# Reshaping a minibinder for a Vibrio ankyrin repeat protein

The surface our binder covers is a strip of helices and loops on an ankyrin repeat domain-containing protein from Vibrio. It runs from an acidic patch, through a stretch rich in serine and asparagine, to a cluster of hydrophobic side chains. The 64-residue binder lays its third helix along this strip.

The target: MKKVIAAIACSVLLLFSLRPTEDTLMECALGSEIKIFSATSCMSYFNLFGVSDDLNTHLNETYNLSSLLNSPTEYKFFFAEKLIDGGYNINEEVGSSGLPIHSAIINNDTQTLKWLLDRGANPSTVDSISNMNAYEFIEFMQHKNSTPEREEIRKILQDAYLS

The starting binder: SEDEEEYLEIARKVKRRGGDSPEAREVLREAEEALEAYRRNPGARALYNVQMVRLKLVYFHALN

Modelled complex:
């Protein structure tokens, strides 16, 4: 019994030493080209081991959500959710890359736009690059070049305004 | 690659739209540096920097 308890304690201590680093988290969030982990393995790893409060704070001050959501990886929303759970303010800029909601608009990314709105992105927030809120920005974009994709973005934002 | 060609096409659009302006030259310099760093040492940090600058290029093109 005492040897089994000691073995369990050593195993628990070894598992805590495997907690994710910044590099591992970034490899998982962006790293389809690294090919060390499948998307499922990465998500299971972070669900099982978690991310320390200090690392969460560092990531939220260092990494721009706009750039992560612009990633081609299929699990970008999983890692963006981890940042938001860790305290990332979806309505504040990190660095010079603007707000995530403006990035979704400019990229005609209706999936990401809806995801952001569901997570509390505020279309009335003015970004520092355009000096417009999301409602003004889509009207500006439509004025420059009206497209069906931009009209779909406009309708999504109209629905958010009326709700 | 396909993603790299998209990145370079966006940069060409920025060069055509921005000309020799200091703002266009700076973002194009950042774009070249990020891509070269990624080519030398592919990894998540280098890819993040490429994605960050890609977004700057898209913004420049849209606003100008």
């Amino acid at each position: 019994m005492k040897k089994v308890i000691a073995a369990i304690a050593c195993s628990v201590l070894l598992l805590f030493s495997l907690r994710p680093t910044e590099d591992t988290l970034m490899e998982c969030a962006l790293g389809s080209e690294i090919k060390i982990f499948s998307a499922t393995s990465c998500m299971s790893y972070f669900n099982l081991f978690g991310v320390s409060d200090d690392l969460n704070t560092h990531l939220n001050e260092t990494y721009n959500l706009s750039s992560l959501l612009n990633s081609p990886t299929e699990y970008k929303f999983f890692f963006a959710e981890k940042l938001i759970d860790g305290g990332y303010n979806i309505n504040e800029e990190v660095g010079s890359s603007g707000l995530p909601i403006h990035s979704a608009i400019i990229n005609n990314d209706t999936q990401t736009l809806k995801w952001l709105l569901d997570r509390g992105a505020n279309p009335s927030t003015v970004d520092s690059i355009s000096n417009m809120n999301a409602y003004e920005f889509i009207e500006f974009m439509q004025h420059k070049n009206s497209t069906p994709e931009r009209e779909e973005i406009r309708k999504i934002l109209q629905d958010a305004y009326l709700s | 690659s396909e993603d790299e060609e998209e990145y370079l096409e966006i940069a060409r659009k920025v060069k055509r739209r921005g000309g020799d302006s200091p703002e266009a030259r700076e973002v194009l310099r950042e774009a070249e540096e990020a891509l070269e760093a990624y080519r030398r040492n592919p990894g998540a940090r280098a890819l993040y920097n490429v994605q960050m600058v890609r977004l700057k290029l898209v913004y420049f093109h849209a606003l100008n």

Every structure here is modelled, and every verdict on binding is a prediction from that model, not a measurement. Each candidate makes one edit to the current lead, the best binder so far.

## 1. Position 55

The binder's Leu55 rests against target Ser66 and Ser103. With tyrosine in place of Leu55, does it bind more tightly or more loosely?

More loosely, the prediction says. The ring touches target Ser103 and Ile106 but leaves Ser66, and may be too bulky to sit as leucine does.

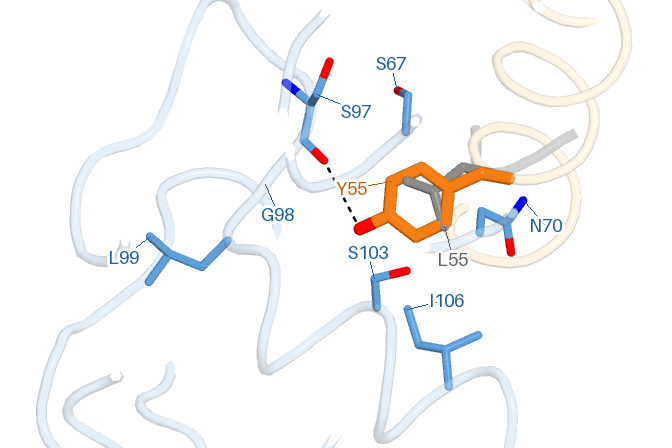
Tyrosine (orange) in place of Leu55 (gray), with target residues in blue, including Ser103 and Ile106. Only one of the repeated predictions is pictured each time, with dashes for its possible hydrogen bonds; the text follows the consensus of the predictions, so the two can differ.

## 2. Position 58

The binder's Val58 touches target Ile106. Say we put leucine in place of Val58: gain, loss, or no real change?

A large predicted gain, and this becomes the current lead. The partner is still target Ile106, so leucine's extra reach probably improves an existing hydrophobic contact.

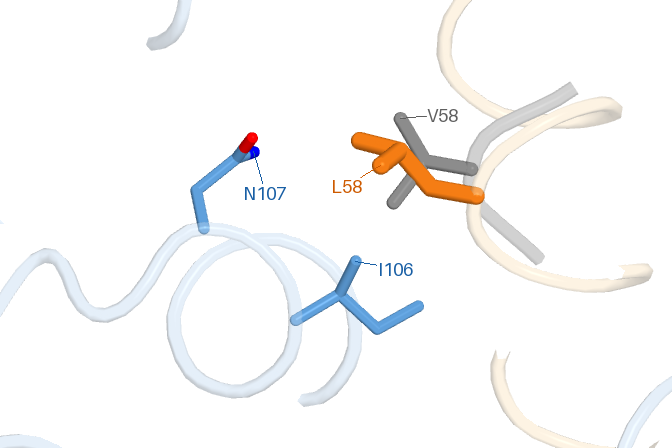
Leucine in place of Val58, beside target Ile106 and Asn107.

## 3. Position 64

The binder's terminal Asn64 only grazes target Lys144. Your verdict on leucine in place of Asn64: tighter, looser, or the same?

Much looser, as modelled. Leucine also just grazes that lysine, and hydrogen bonds even appear elsewhere, so the contacts do not explain the loss.

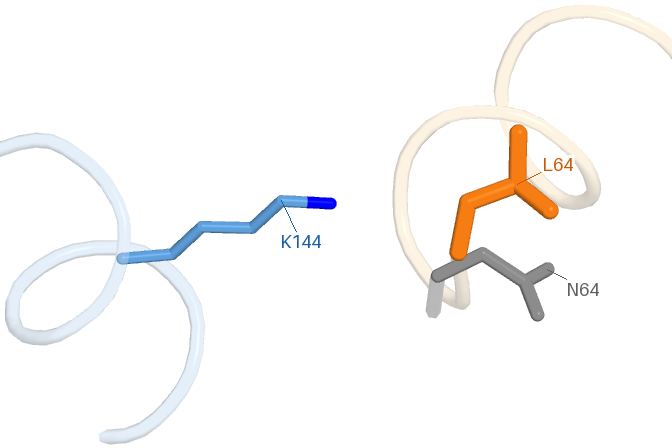
Leucine in place of Asn64, near target Lys144.

## 4. Position 48

The binder's Tyr48 lies against target Met26, Tyr63 and Ser67 and hydrogen-bonds to the backbone of target Asn64. Would glutamate in place of Tyr48 make a stronger or weaker binder?

Weaker, by prediction. Of those contacts, only the one with Tyr63 survives. A flexible, charged side chain seems a poor substitute for a broad ring.

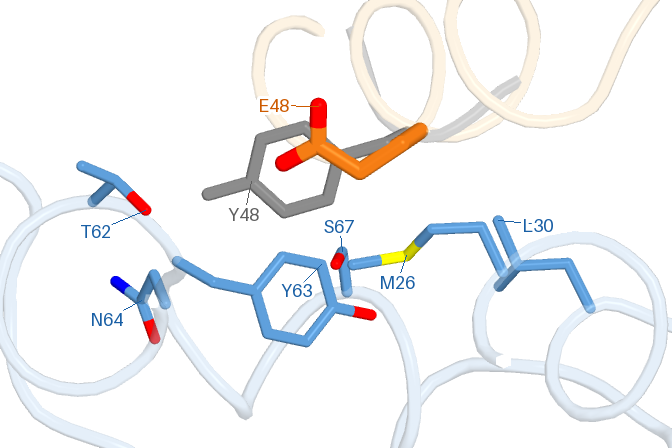
Glutamate in place of Tyr48, with target Met26, Tyr63, Asn64 and Ser67.

## 5. Position 44

The binder's Ala44 nestles against target Met26 and Glu27, its backbone hydrogen-bonded to the latter. True or false: serine in place of Ala44 weakens binding?

True, in the model. Serine adds hydrogen bonds to target Asp23 and Tyr63, but binder Leu47 loses target Leu30. The new bonds may not repay the cost of fitting a hydroxyl into a snug space.

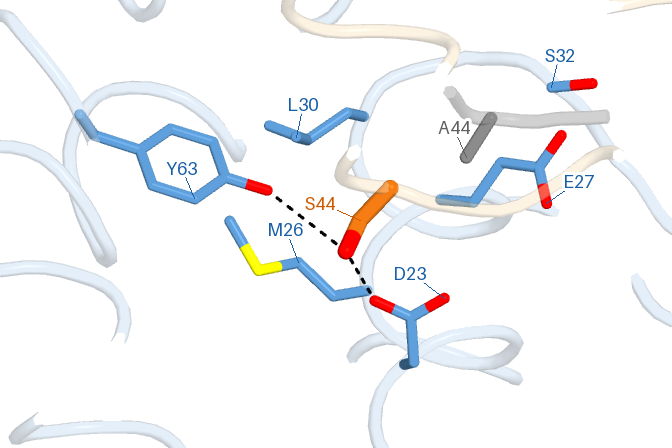
Serine in place of Ala44, among target Asp23, Met26, Glu27 and Tyr63.

## 6. Position 59

The binder's Tyr59 contacts target Ile106 and Ile129 and hydrogen-bonds to Asp127. Can you tell me whether alanine in place of Tyr59 tightens or loosens binding?

It loosens predicted binding greatly. The binder can no longer be placed with confidence, which suggests that the tyrosine is an anchor.

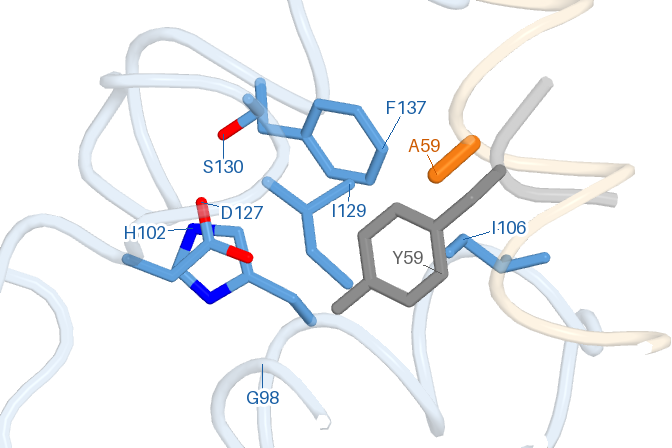
Alanine in place of Tyr59, with target Ile106, Asp127 and Ile129.

## 7. Position 44

Return to the binder's Ala44, tucked against target Met26 and Glu27. Suppose we put valine in place of Ala44: gain, loss, or little change?

A large computed loss. The backbone hydrogen bond to target Glu27 remains, but both packing contacts go. There is probably no room for a branched side chain.

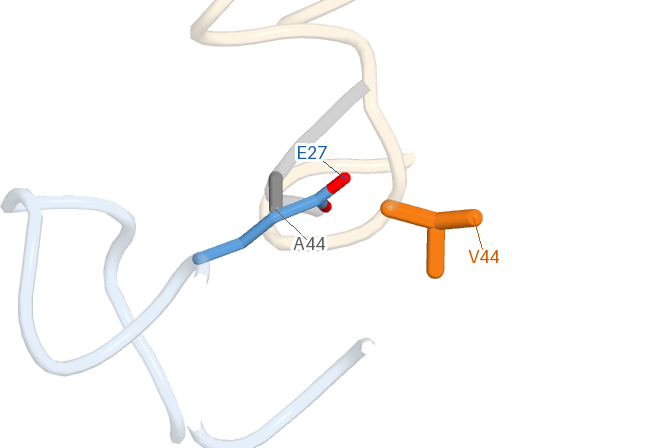
Valine in place of Ala44 near target Glu27, with the old binder laid onto the new pose.

## 8. Position 48

The ring of binder Tyr48 spans target Met26, Tyr63 and Ser67. What is your call on alanine in place of Tyr48: tighter, looser, or the same?

Far looser, we predict. Alanine reaches only target Thr62 and Tyr63, and the hydrogen bond to target Asn64 disappears. A methyl group apparently covers too little surface.

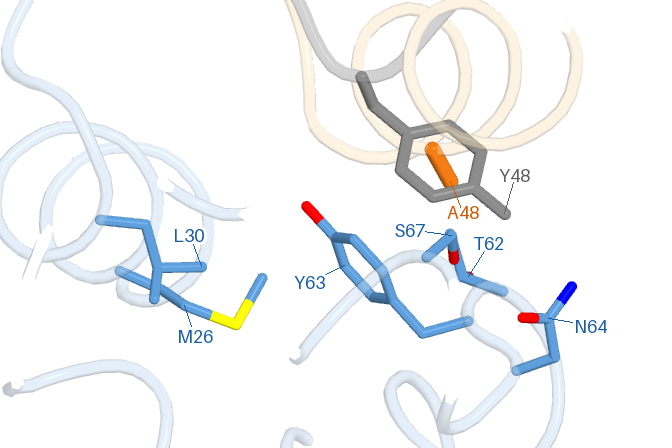
Alanine in place of Tyr48, with target Met26, Thr62, Tyr63 and Ser67.

## 9. Position 48

Besides that packing, binder Tyr48 reaches the backbone of target Asn64. With histidine in place of Tyr48, would you call the binder stronger or weaker?

Weaker, as computed. Histidine keeps target Tyr63 and Ser67 but misses Met26 and the hydrogen bond. The smaller ring seems to do only part of tyrosine's job.

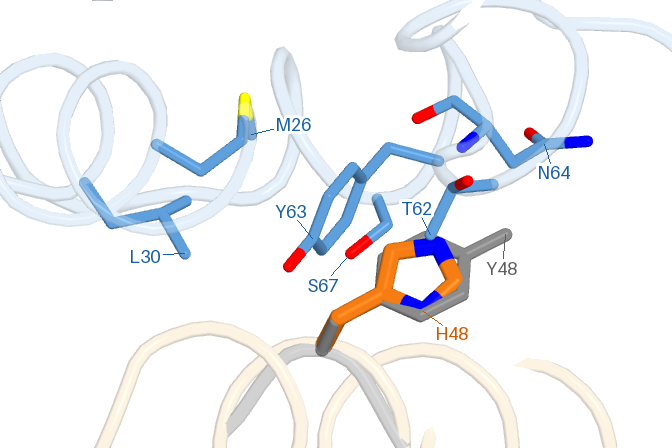
Histidine in place of Tyr48, with target Met26, Tyr63, Asn64 and Ser67.

## 10. Position 43

Gly43, in the loop before the binder's third helix, hardly meets target Glu27. True or false: tyrosine in place of Gly43 makes a weaker binder?

True, by prediction, although the ring finds target Thr24 and Ile34. Those contacts do not explain the loss; perhaps the loop needs glycine's backbone freedom.

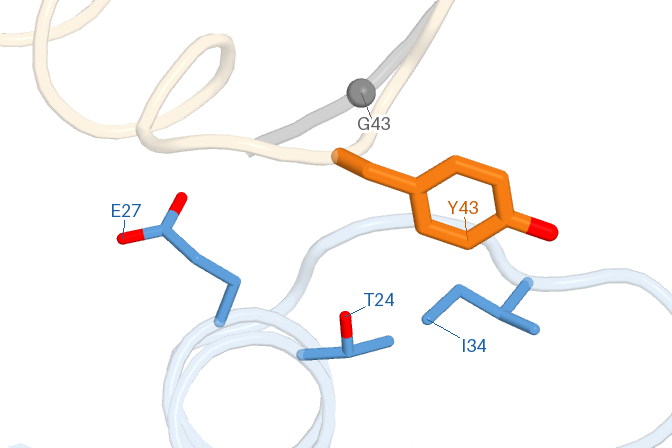
Tyrosine in place of Gly43, near target Thr24, Glu27 and Ile34.

## 11. Position 64

The binder's Asn64 makes only glancing contact with target Lys144. Does the candidate with tyrosine in place of Asn64 hold on more tightly or more loosely?

Much more loosely, the model says. Tyrosine scarcely reaches the lysine, and distant binder Ala44 loses target Met26. Neither clearly accounts for so large a drop.

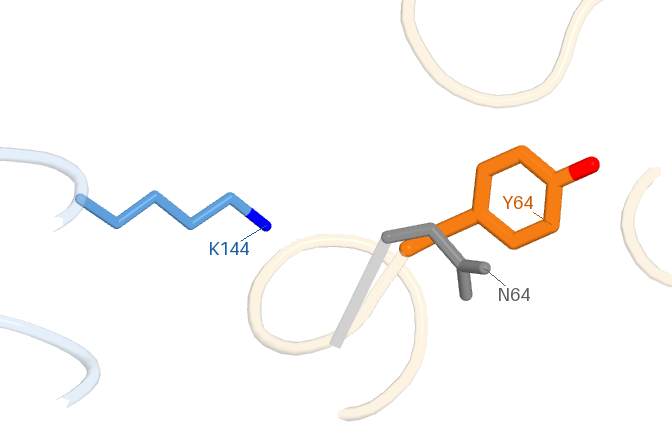
Tyrosine in place of Asn64, near target Lys144.

## 12. Position 63

The binder's Leu63 sits among target Ile129, Ser130 and Phe140. Say we build lysine in place of Leu63: gain, loss, or no real change?

A large predicted loss, with no reliable placement of the binder. A charge is probably unwelcome in this mostly hydrophobic site.

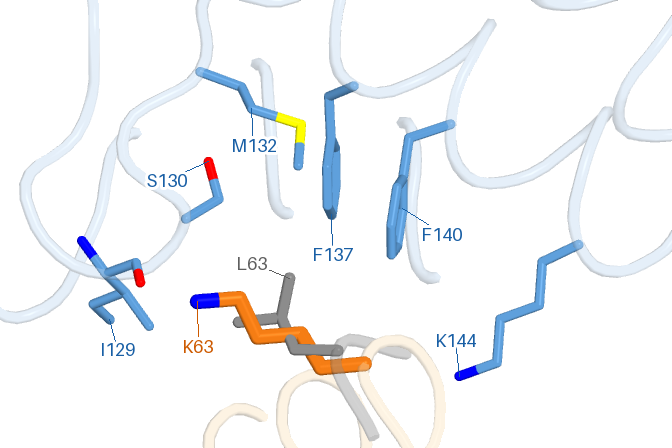
Lysine in place of Leu63, laid onto the earlier design's pose, with target Ile129, Ser130 and Phe140.

## 13. Position 58

The current lead's Leu58 leans on target Ile106. Your verdict on tyrosine in place of Leu58: tighter, looser, or the same?

Far looser, as modelled. Tyrosine still touches that isoleucine, but binder Arg54 loses its hydrogen bond to target Asn107. Where valine seems too short, tyrosine seems too large.

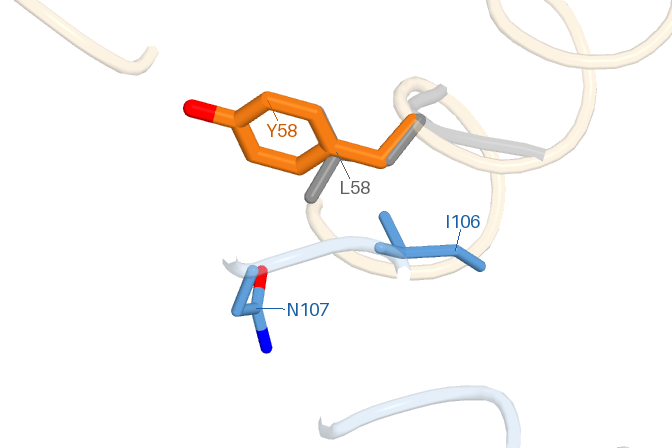
Tyrosine in place of Leu58, beside target Ile106 and Asn107.

## 14. Position 51

In the current lead, Gln51 lies against target Ser67. Would leucine in place of Gln51 give a stronger or weaker binder?

Stronger, by prediction, and this candidate becomes the current lead, keeping Leu58. Leucine settles against target Asn70 and Ser71, while binder Tyr38 gains hydrogen bonds to target Glu27 and Ser32. Even polar residues offer carbon atoms for packing, and leucine may fit these better.

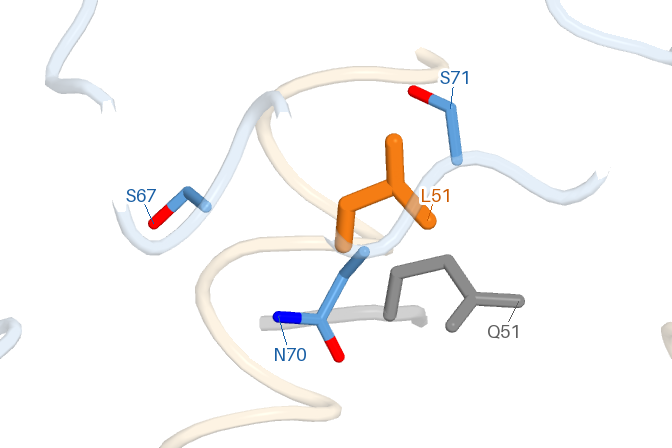
Leucine in place of Gln51, with target Ser67, Asn70 and Ser71.

## 15. Position 63

The binder's Leu63 still contacts target Ile129, Ser130 and Phe140. True or false: phenylalanine in place of Leu63 weakens binding?

True, and the predicted loss is large. No trustworthy bound arrangement emerges. Since lysine also fares badly, the site seems to need leucine's shape as well as its hydrophobicity.

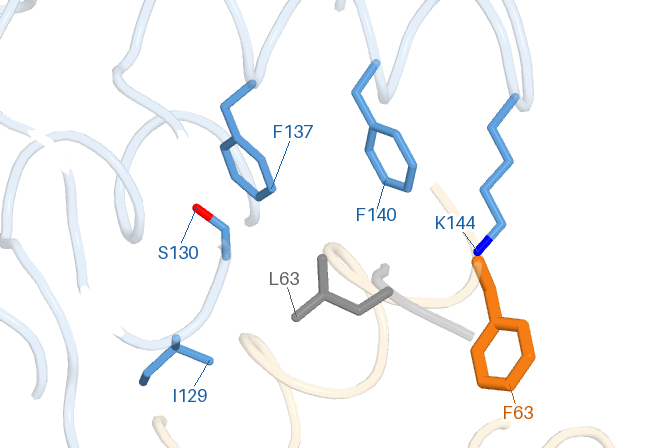
Phenylalanine in place of Leu63, laid onto the earlier design's pose, with target Ile129, Ser130 and Phe140.

## 16. Position 55

The binder's Leu55 now touches target Ser66, Ser97 and Ser103. In this setting, does tyrosine in place of Leu55 bind more tightly or more loosely?

More loosely again, as computed. Tyrosine keeps all three partners and hydrogen-bonds to the backbone of target Ser97. However, binder Tyr48 loses a hydrogen bond to target Thr62, and binder Tyr59 leaves target Gly98. The ring's bulk may disturb the helix's seating.

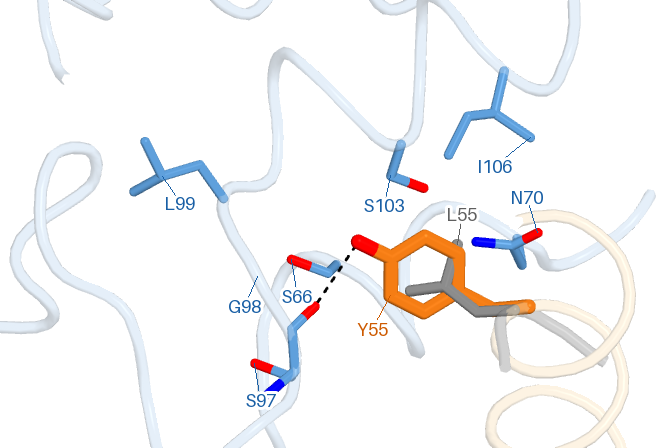
Tyrosine in place of Leu55, with target Ser66, Ser97 and Ser103.

## 17. Position 59

The binder's Tyr59 covers target Gly98, Ile106 and Ile129 and hydrogen-bonds to Asp127. Suppose we put glutamine in place of Tyr59: gain, loss, or little change?

A predicted loss. Glutamine keeps target Ile129 and bonds to the backbone of Ser97, but gives up the other three partners. One new hydrogen bond apparently cannot replace both ring and hydroxyl.

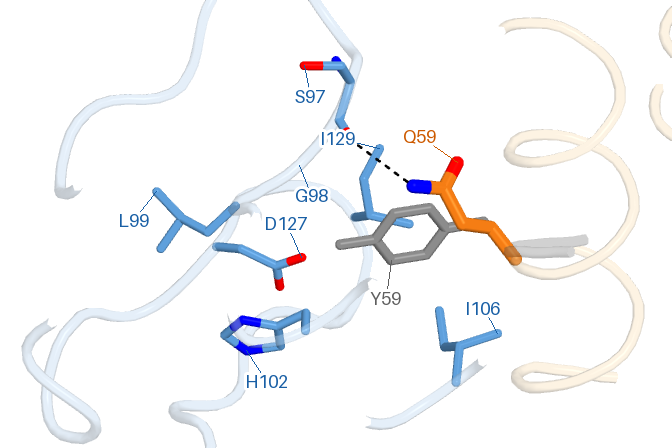
Glutamine in place of Tyr59, with target Ser97, Ile106, Asp127 and Ile129.

## 18. Position 51

The binder's Leu51 rests on target Asn70 and Ser71. How do you judge alanine in place of Leu51: tighter, looser, or the same?

Much looser, in the model. Alanine makes no lasting contact, the binder shifts, and its Tyr38 and Gly43 lose hydrogen bonds to target Glu27. This position probably needs enough reach to steady the helix.

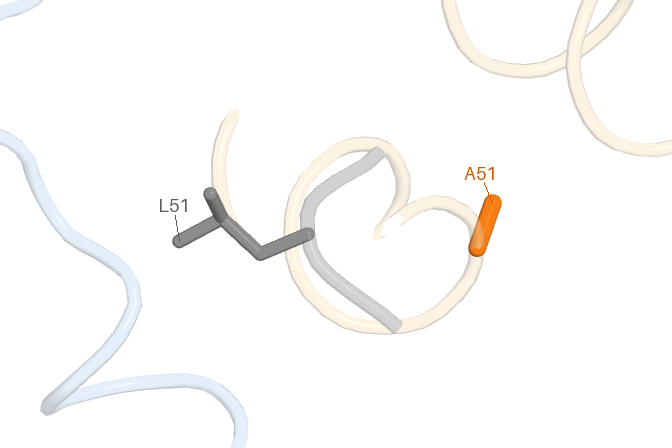
Alanine in place of Leu51, with the old binder laid onto the new pose and no target residue close enough to draw.

## What this target wants from a binder

The best design is candidate 14, with leucine in place of both Val58 and Gln51. It is predicted to bind far better than the start, through a confidently modelled interface.

Its sequence: SEDEEEYLEIARKVKRRGGDSPEAREVLREAEEALEAYRRNPGARALYNVLMVRLKLLYFHALN

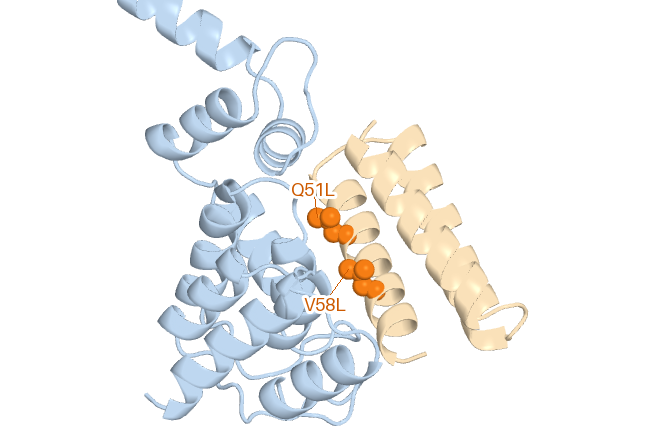
The final complex, with the target pale blue, the binder pale orange, and the edited Leu51 and Leu58 as orange spheres.

The predictions favor two tyrosines on the binder's third helix, each combining packing with hydrogen bonding: Tyr48 against target Tyr63 and Ser67, and Tyr59 against target Ile106, Ile129 and Asp127. They also favor four binder leucines: Leu51 on target Asn70 and Ser71, Leu55 among the target's serines, Leu58 on target Ile106, and Leu63 by target Ile129 and Phe140. Binder Arg45 and Arg54 add polar contacts, though no candidate tests them.

Where that helix begins, the predictions favor the binder's small Gly43 and Ala44. At its far end they prefer binder Asn64 to leucine or tyrosine, for unclear reasons. They argue against shrinking either tyrosine or Leu51, putting aromatic rings at binder positions 55, 58 or 63, and placing lysine at 63. Above all, they favor side chains sized to their sites, since several candidates gain hydrogen bonds and still lose predicted affinity.